Fitting a minibinder to a basic surface of the YqcG toxin domain

A surface crowded with lysine and arginine poses an awkward chemical problem. Its positive charges attract carboxylates, but the side chains that carry them are long, flexible and comfortable in water, so a binder has to offer something better than the solvent does. The target here, the toxin YqcG C-terminal domain-containing protein from Brevibacillus gelatini, presents such a surface across several helices and loops. All structures and binding changes below come from a computational model that assesses predicted interfaces, and none is measured.

Target sequence: MAHGSTVATQGAANFGRDAKDLYNHIVGGSSEGTGENVPTTLPNRELTLAEKKIYRRPSKFRKGVRDKAWDNAKGKDGLVRDPLTKKVMNKEEPWDMGHKPGYEFRKHQISAAERGISRKQFLDEHNNPDHYRPELPSSNRSHAGEDPSDLYFGP

Starting binder, 76 residues: QYADESSLSEETKKALLLRMFDVINGFHHASYAQVLEILKGQGYGRTEAQLSFLERNLEELDAEDVEEQGELEENQ

Here is the predicted structure of the unmutated complex.
Amino acid sequence: MAHGSTVATQGAANFGRDAKDLYNHIVGGSSEGTGENVPTTLPNRELTLAEKKIYRRPSKFRKGVRDKAWDNAKGKDGLVRDPLTKKVMNKEEPWDMGHKPGYEFRKHQISAAERGISRKQFLDEHNNPDHYRPELPSSNRSHAGEDPSDLYFGP
Amino acid sequence: QYADESSLSEETKKALLLRMFDVINGFHHASYAQVLEILKGQGYGRTEAQLSFLERNLEELDAEDVEEQGELEENQ
Repeated sequence: MAHGSTVATQGAANFGRDAKDLYNHIVGGSSEGTGENVPTTLPNRELTLAEKKIYRRPSKFRKGVRDKAWDNAKGKDGLVRDPLTKKVMNKEEPWDMGHKPGYEFRKHQISAAERGISRKQFLDEHNNPDHYRPELPSSNRSHAGEDPSDLYFGP
Repeated sequence: QYADESSLSEETKKALLLRMFDVINGFHHASYAQVLEILKGQGYGRTEAQLSFLERNLEELDAEDVEEQGELEENQ
């Protein structure tokens, strides 16, 4: 009888959350990277004009960042697949640096503004390949893979 | 008269450009050239002076990015 509720819980779970990551968040285990991997709830506000300038989207990524994001996305079969359609992607065809759910660019801007960081630190954070996954342009530009909550999982 | 775009101060015009850039790049990455083309399609830059203003200010933002980031990849 107890197994029914466990199965329902697992079946209702969206594959987007690793139980290990949730456990580390709850019990305050060691953070990877800067120790700031715990999700935060962002305020619903607009950036000021000064903040828009400081935290504007750069035109290009630093050398190696796109390659690292691609390599990180390879499955066990060595293939990179679009997260929305599951289609196999070709590195030599057009593809986008899609922000992972919870790492959306607009959320990064608000997080940066709330922390009052410099443009240099903002750019350092923006160039973290772990925040991205390769996406087909149609999938990325549909915004269908975005996390609609106010939670930010970076920097 | 003062609500006319041609009468706006340089600072006000720069602020408007930055707001439009933020809106455009809030949806997805757009190069400075792509931002320029979008703005022209919306009716900005109809005169040579207006176009020169857009080009100069977008190029300035791009140059600031180059200075801040070090070695950059070719874009997608």

The binder's first helix lies against target Leu49, Lys52 and Arg57. Its third helix faces target Arg56, Arg119 and Leu123, and its tail follows the target loop around Phe61 and Lys63. Each design makes a pair of replacements in the binder and is compared with the best design so far.

The first design, Gln69Phe/Glu73Arg, is predicted to weaken binding greatly. In the starting binder, Gln69 in the third helix hydrogen-bonds to target Asn127 and the backbone of target Lys60, while Glu73 in the tail bonds to the target backbone from Gly64 to Arg66. Phenylalanine has no polar side-chain group, and arginine brings positive charge to an already basic loop. Either could explain why the model finds no convincing placement for the variant.

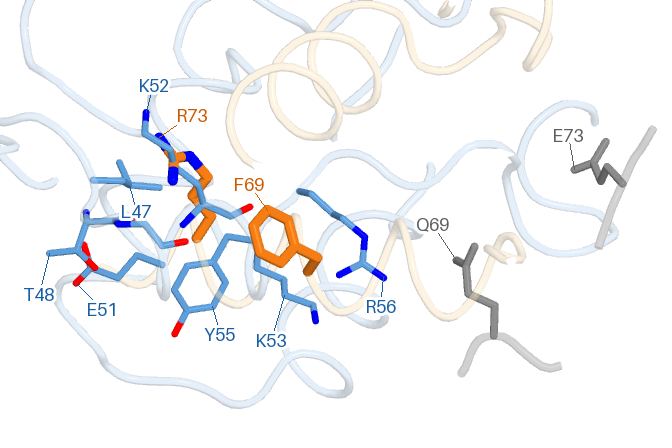
Gln69Phe/Glu73Arg laid onto the earlier pose, with target Leu49, Lys52, Lys53 and Arg56 drawn; close-ups show old side chains in gray, new ones in orange and target residues in blue. The close-ups each come from a single predicted structure, whose polar contacts are dashed; only those that persist from model to model count as bonds in the text.

With Glu64Val/Asp65Gly, the modelled interaction gets much weaker. Both acids sit in the third helix and form salt bridges with target Arg56, and Asp65 also reaches target Arg119. The replacements remove those charges, and glycine tends to loosen a helix. No reliable complex emerges, which suggests that at least one of these acids matters.

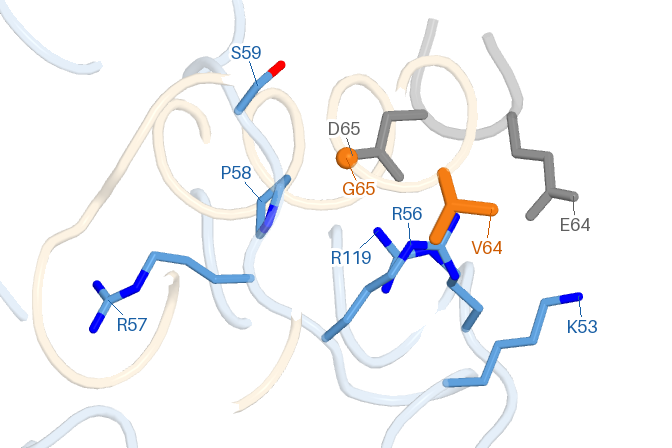
Glu64Val/Asp65Gly laid onto the earlier pose, with target Arg56, Pro58 and Arg119.

Asp22Tyr/Glu73Trp is expected to hurt binding. Asp22, in the first helix, pairs with target Lys52 and Arg106 and hydrogen-bonds to target Gln109. Aromatic rings can stack against basic side chains, but they cannot reproduce those salt bridges or the way Glu73 meets the target backbone. The variant's position is too uncertain to show what the rings do.

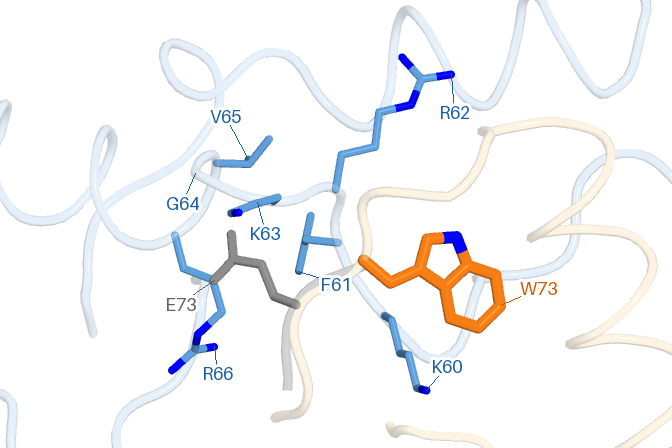
Glu73Trp beside the target stretch from Lys60 to Arg66.

Ala15Ile/Gln69Glu is predicted to be very damaging. Ala15, in the first helix, only grazes target Leu49, and no dependable pose shows whether isoleucine reaches further. Glutamate keeps the shape of Gln69 but loses its amide hydrogens, so it cannot donate a hydrogen bond to a backbone carbonyl. That may outweigh any attraction to the basic surface.

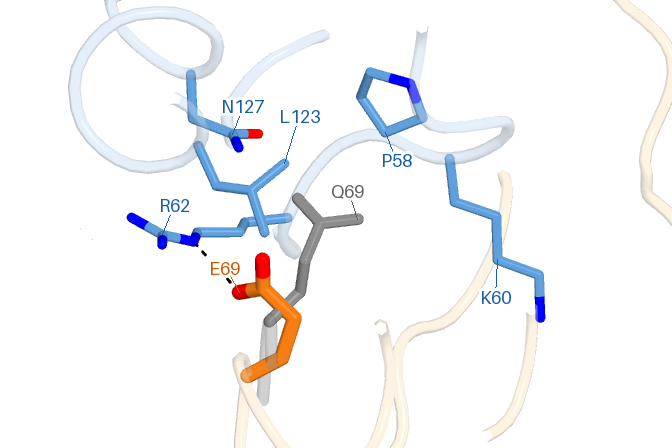
Gln69Glu among target Lys60, Arg62, Leu123 and Asn127.

Asp22Asn/Gly26Asp is predicted to weaken binding sharply, and the binder's placement becomes uncertain. In effect, a negative charge moves one turn along the first helix, from beside target Lys52 and Arg106 to a position that only brushes target Arg57. The lost salt bridges may be responsible, or there may be no room for a side chain at position 26.

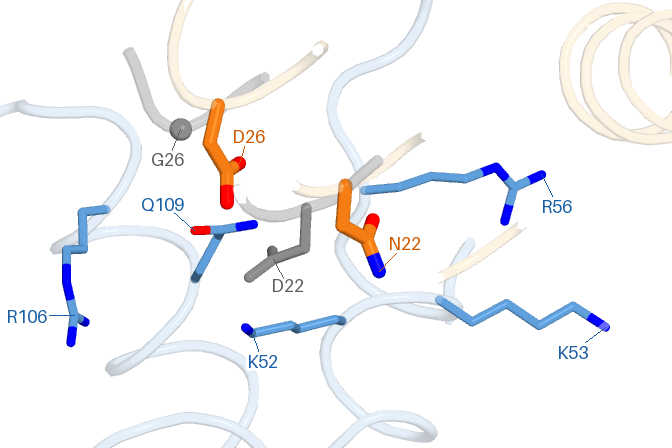
Asp22Asn/Gly26Asp with target Lys52, Arg56, Arg106 and Gln109.

For Asp65Asn/Glu68His, the modelled interaction is far weaker. Asparagine is about the size of Asp65 but cannot form its salt bridges with target Arg56 and Arg119. Histidine removes another charge from the third helix, where Glu68 rests against target Leu123. Lost attraction is a plausible cause, though there is no trustworthy structure to inspect. The starting binder remains the best design so far.

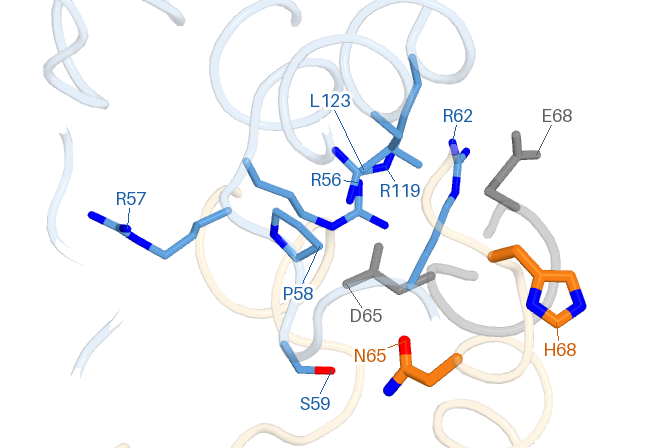
Asp65Asn/Glu68His laid onto the earlier pose, with target Arg56, Arg119 and Leu123.

Glu71Pro/Leu72Val is predicted to strengthen binding, and both tail replacements are carried forward. Pro71 gives up the salt bridge that glutamate made with target Lys63 but keeps the hydrogen bond between their backbones. Val72 lies against target Lys60 and Phe61, whereas leucine touched Lys60 and Arg62. Proline and the branched valine both restrict backbone motion, so they may hold the tail in a shape that suits this loop. Elsewhere, binder Asn25 and Gly26 gain hydrogen bonds to target Arg57, and binder Gln69 gains one to target Arg62, while binder Phe27 loses its bond to target His143.

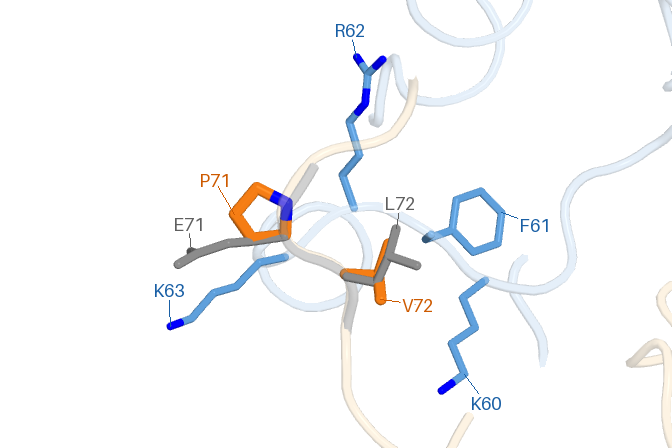
Glu71Pro/Leu72Val along target Lys60, Phe61, Arg62 and Lys63.

On this new background, Asp22Arg/Gln69Asp is expected to hurt badly. Arginine puts a positive charge where Asp22 paired with target Lys52 and Arg106. Aspartate is shorter than Gln69 and lacks the amide that links the target's Lys60 backbone, Arg62 and Asn127. Repulsion and lost hydrogen bonds could both contribute to the failure to find a settled pose.

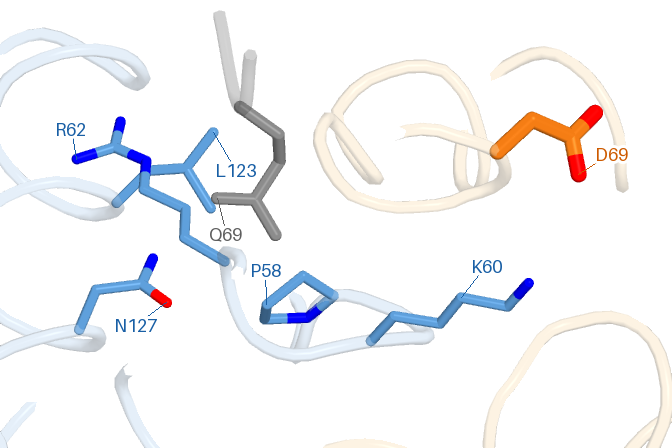
Gln69Asp laid onto the earlier pose, with target Lys60, Arg62, Leu123 and Asn127.

Asp22Glu/Val72Glu is predicted to weaken binding severely, with no well-defined complex. Position 22 keeps its charge, but the longer side chain may fit poorly between target Lys52 and Arg106. Position 72 trades a small hydrophobic group against target Phe61 for a carboxylate. The result suggests that extra negative charge is not enough, even on a basic target.

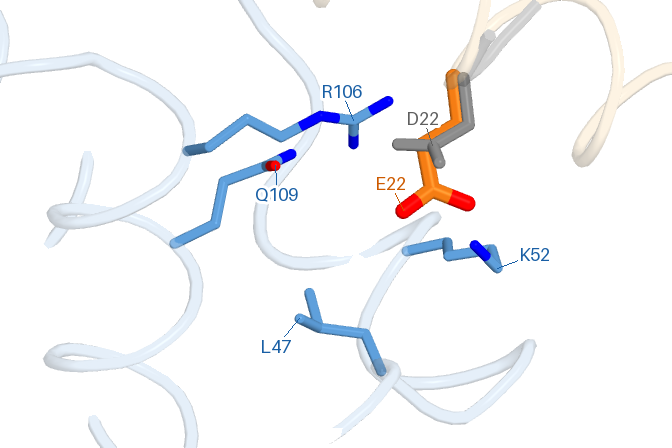
Asp22Glu laid onto the earlier pose, with target Lys52, Arg106 and Gln109.

The design Phe27Arg/Gln69Asn makes the modelled interaction much weaker. Phe27, in the loop after the first helix, leans on target His143, and arginine swaps its ring for a positive charge. Asparagine keeps the amide of Gln69 but may be too short to reach the same partners. The model cannot place this variant with confidence, so the two effects stay unresolved.

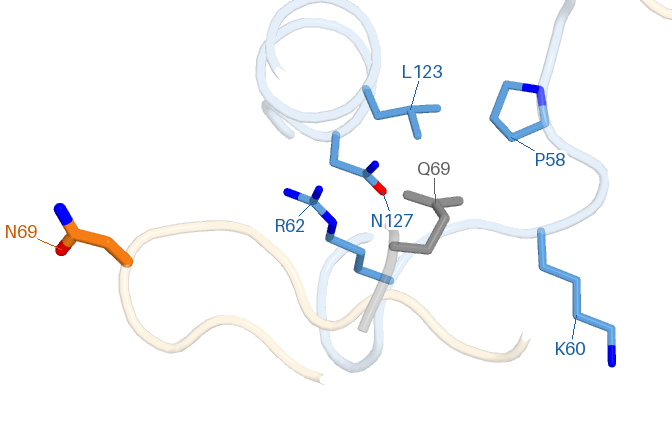
Gln69Asn laid onto the earlier pose, with target Lys60, Arg62, Leu123 and Asn127.

Leu61Lys/Asp65Glu is predicted to be highly damaging and leaves the binding mode unclear. Leu61, in the third helix, nestles against target Lys53 and Arg56, where a lysine would probably be repelled. Glutamate preserves the charge at position 65 but may change how it meets target Arg56 and Arg119.

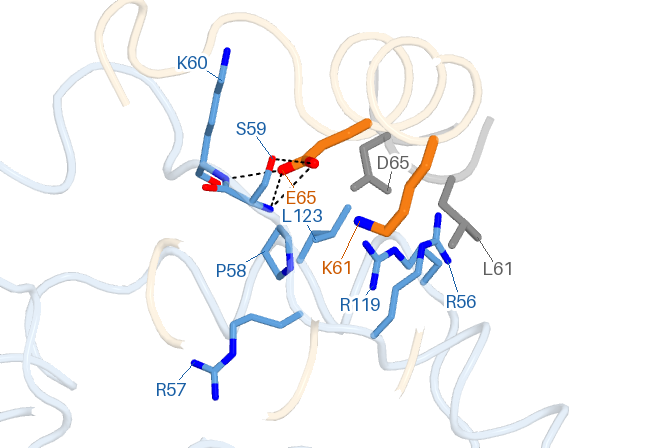
Leu61Lys/Asp65Glu with target Arg56, Pro58 and Arg119.

Ala15Glu/Gln76Phe is expected to hurt. Glu15 makes fuller contact with target Leu49 than alanine did, although a charged group is a poor match for leucine. At the binder's C-terminus, Gln76 lay against target Lys60, Phe61 and Arg66 and hydrogen-bonded to the Phe61 backbone, while Phe76 finds no lasting contact. Releasing the end of the tail may cost more than anything gained at position 15.

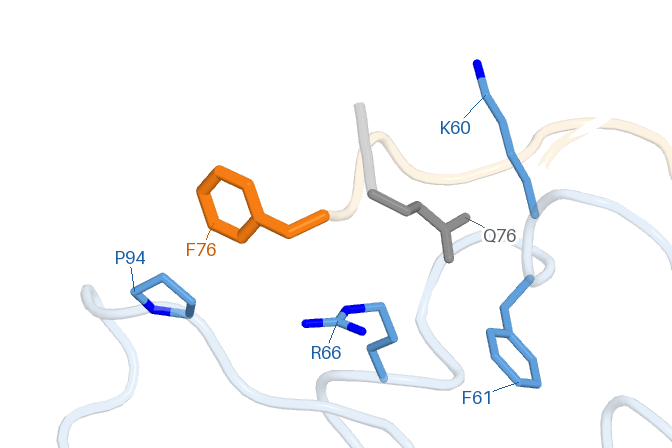
Gln76Phe near target Lys60, Phe61, Arg66 and Pro94.

Asp65Tyr/Glu73Ser is predicted to weaken binding by a wide margin, and no credible pose results. Tyrosine removes the salt bridges to target Arg56 and Arg119. In the best design so far, Glu73 hydrogen-bonds to the backbone of target Gly64 but also sits near the like charge of target Asp67. Serine would relieve that repulsion, yet any benefit is hidden in this pair.

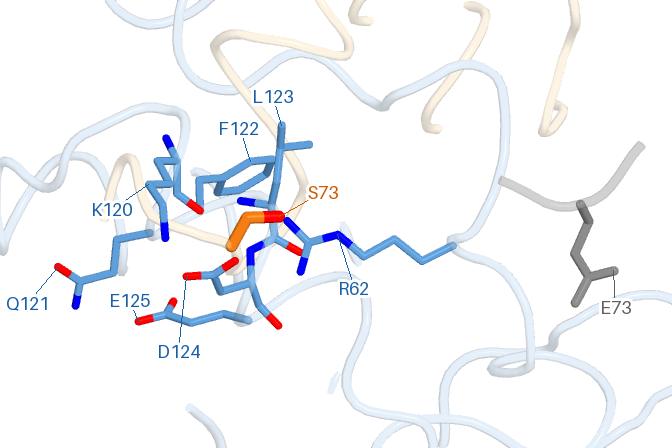
Glu73Ser laid onto the earlier pose, with target Arg62 and the target stretch from Lys120 to Glu125.

With Leu18Gln/His29Asn, the modelled interaction gets much stronger, and this becomes the best design so far. Leu18, in the first helix, pressed against target Leu49 and Lys53, whereas Gln18 only skims Leu49. His29, in the following loop, touched target Arg57 and bonded to the backbone of target Ser59, whereas Asn29 lightly contacts target Ser59 and Asp96. Binder Leu17 now meets target Leu49, and binder Phe21 gains contact with target Leu49 and Lys52, but binder Asp22 loses its salt bridge to target Arg106. The first helix may be settling into a better position, though the contacts do not explain so large a gain.

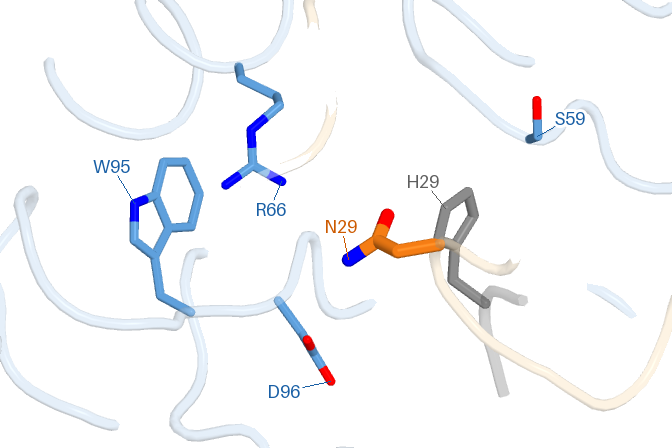
His29Asn, with the old binder laid onto the new pose, near target Ser59, Arg66, Trp95 and Asp96.

Leu61Met/Asp65Phe is expected to hurt substantially. Met61 stays against target Arg56 but loses target Lys53. Phe65 rests on target Pro58 and Lys60, and the salt bridges to target Arg56 and Arg119 are gone. The binder shifts, and its Glu68 loses a backbone hydrogen bond to target Arg62. Nonpolar contact appears to be a poor substitute for the charge pairing.

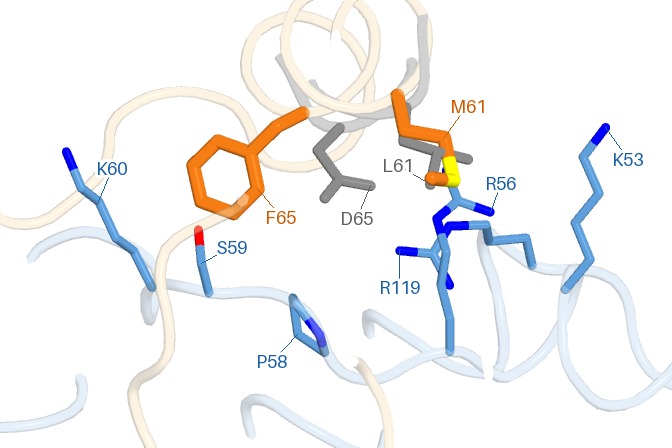
Leu61Met/Asp65Phe with target Lys53, Arg56, Pro58, Lys60 and Arg119.

Phe27Ala/Leu61Met is predicted to weaken binding greatly, leaving no secure placement. By now Phe27 has only marginal contact with target Arg57, so its interface role does little to explain the loss, although it might support the binder's own fold. Methionine recurs here without any change at position 65, which hints that the branched shape of Leu61 suits target Lys53 and Arg56.

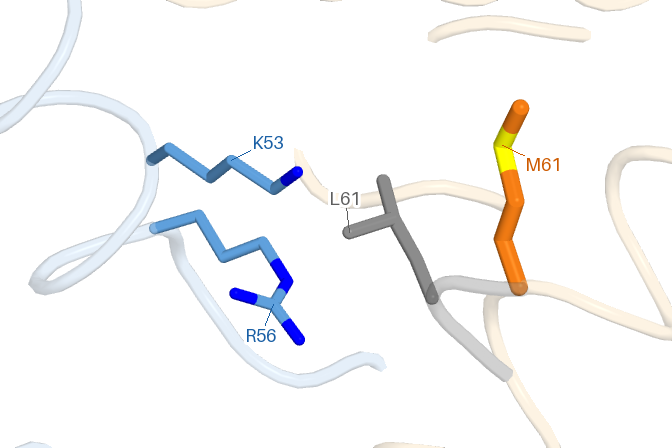
Leu61Met beside target Lys53 and Arg56.

Phe21Leu/Glu73Asp is predicted to be advantageous, and both replacements are kept. Leu21, in the first helix, covers the same target residues as phenylalanine: Leu49, Lys52, Lys53 and Arg56. Asp73 keeps the hydrogen bonds to the backbones of target Phe61 and Gly64. It loses contact with target Arg66 but is no longer close to target Asp67, so reduced repulsion may contribute. Binder Asn25 also gains a bond to the backbone of target Lys52, while binder Leu17 leaves target Leu49.

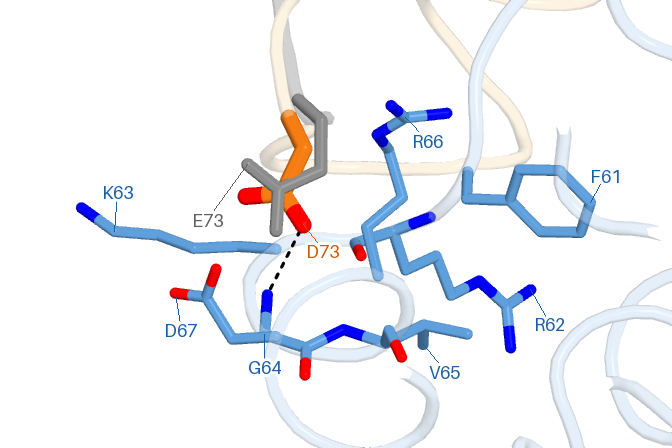
Phe21Leu/Glu73Asp, shown at position 73, with target Phe61, Lys63, Gly64, Arg66 and Asp67.

This design is the best overall, carrying Leu18Gln/Phe21Leu/His29Asn/Glu71Pro/Leu72Val/Glu73Asp. Its interface is modelled with confidence, and it is predicted to bind far more strongly than the starting binder.

Final binder: QYADESSLSEETKKALLQRMLDVINGFHNASYAQVLEILKGQGYGRTEAQLSFLERNLEELDAEDVEEQGPVDENQ

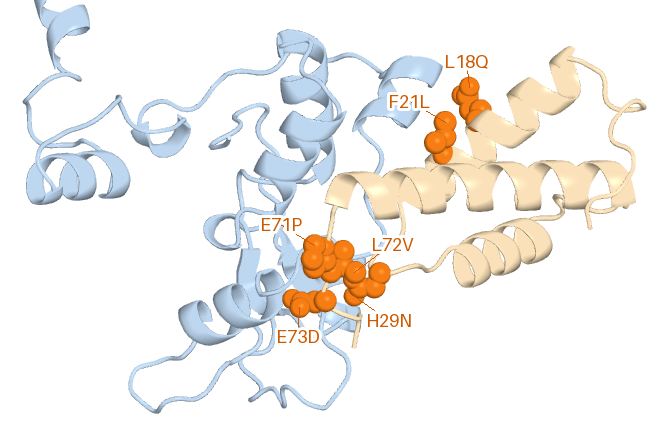
The whole final complex, with the target in pale blue, the binder in pale orange and the side chains that differ from the start as orange spheres.

Because the replacements came in pairs, the preferences at single positions are inferences. The predictions favor well-placed acids: binder Asp22 against target Lys52, and binder Glu64, Asp65 and Glu68 around target Arg56 and Arg119. They favor leucines at binder positions 21 and 61, against the stalks of target Lys53 and Arg56. Neutral amides supply much of the hydrogen bonding, with binder Asn25 reaching the backbones of target Lys52 and Arg57, binder Asn29 meeting target Asp96, and binder Gln69 linking target Lys60, Arg62 and Asn127. Binder position 18 accepts a polar glutamine. In the tail, the predictions favor the compact run of Pro71, Val72 and Asp73, which pairs with the backbones of target Phe61 and Lys63.

The predictions argue against adding lysine or arginine at this interface, trading its polar contacts for aromatic rings, or adding acids without regard to fit. Every design that alters binder Asp22, Phe27, Leu61, Asp65 or Gln69 is predicted to bind more weakly, even when the replacement is a close chemical relative, so these residues are best left as they are.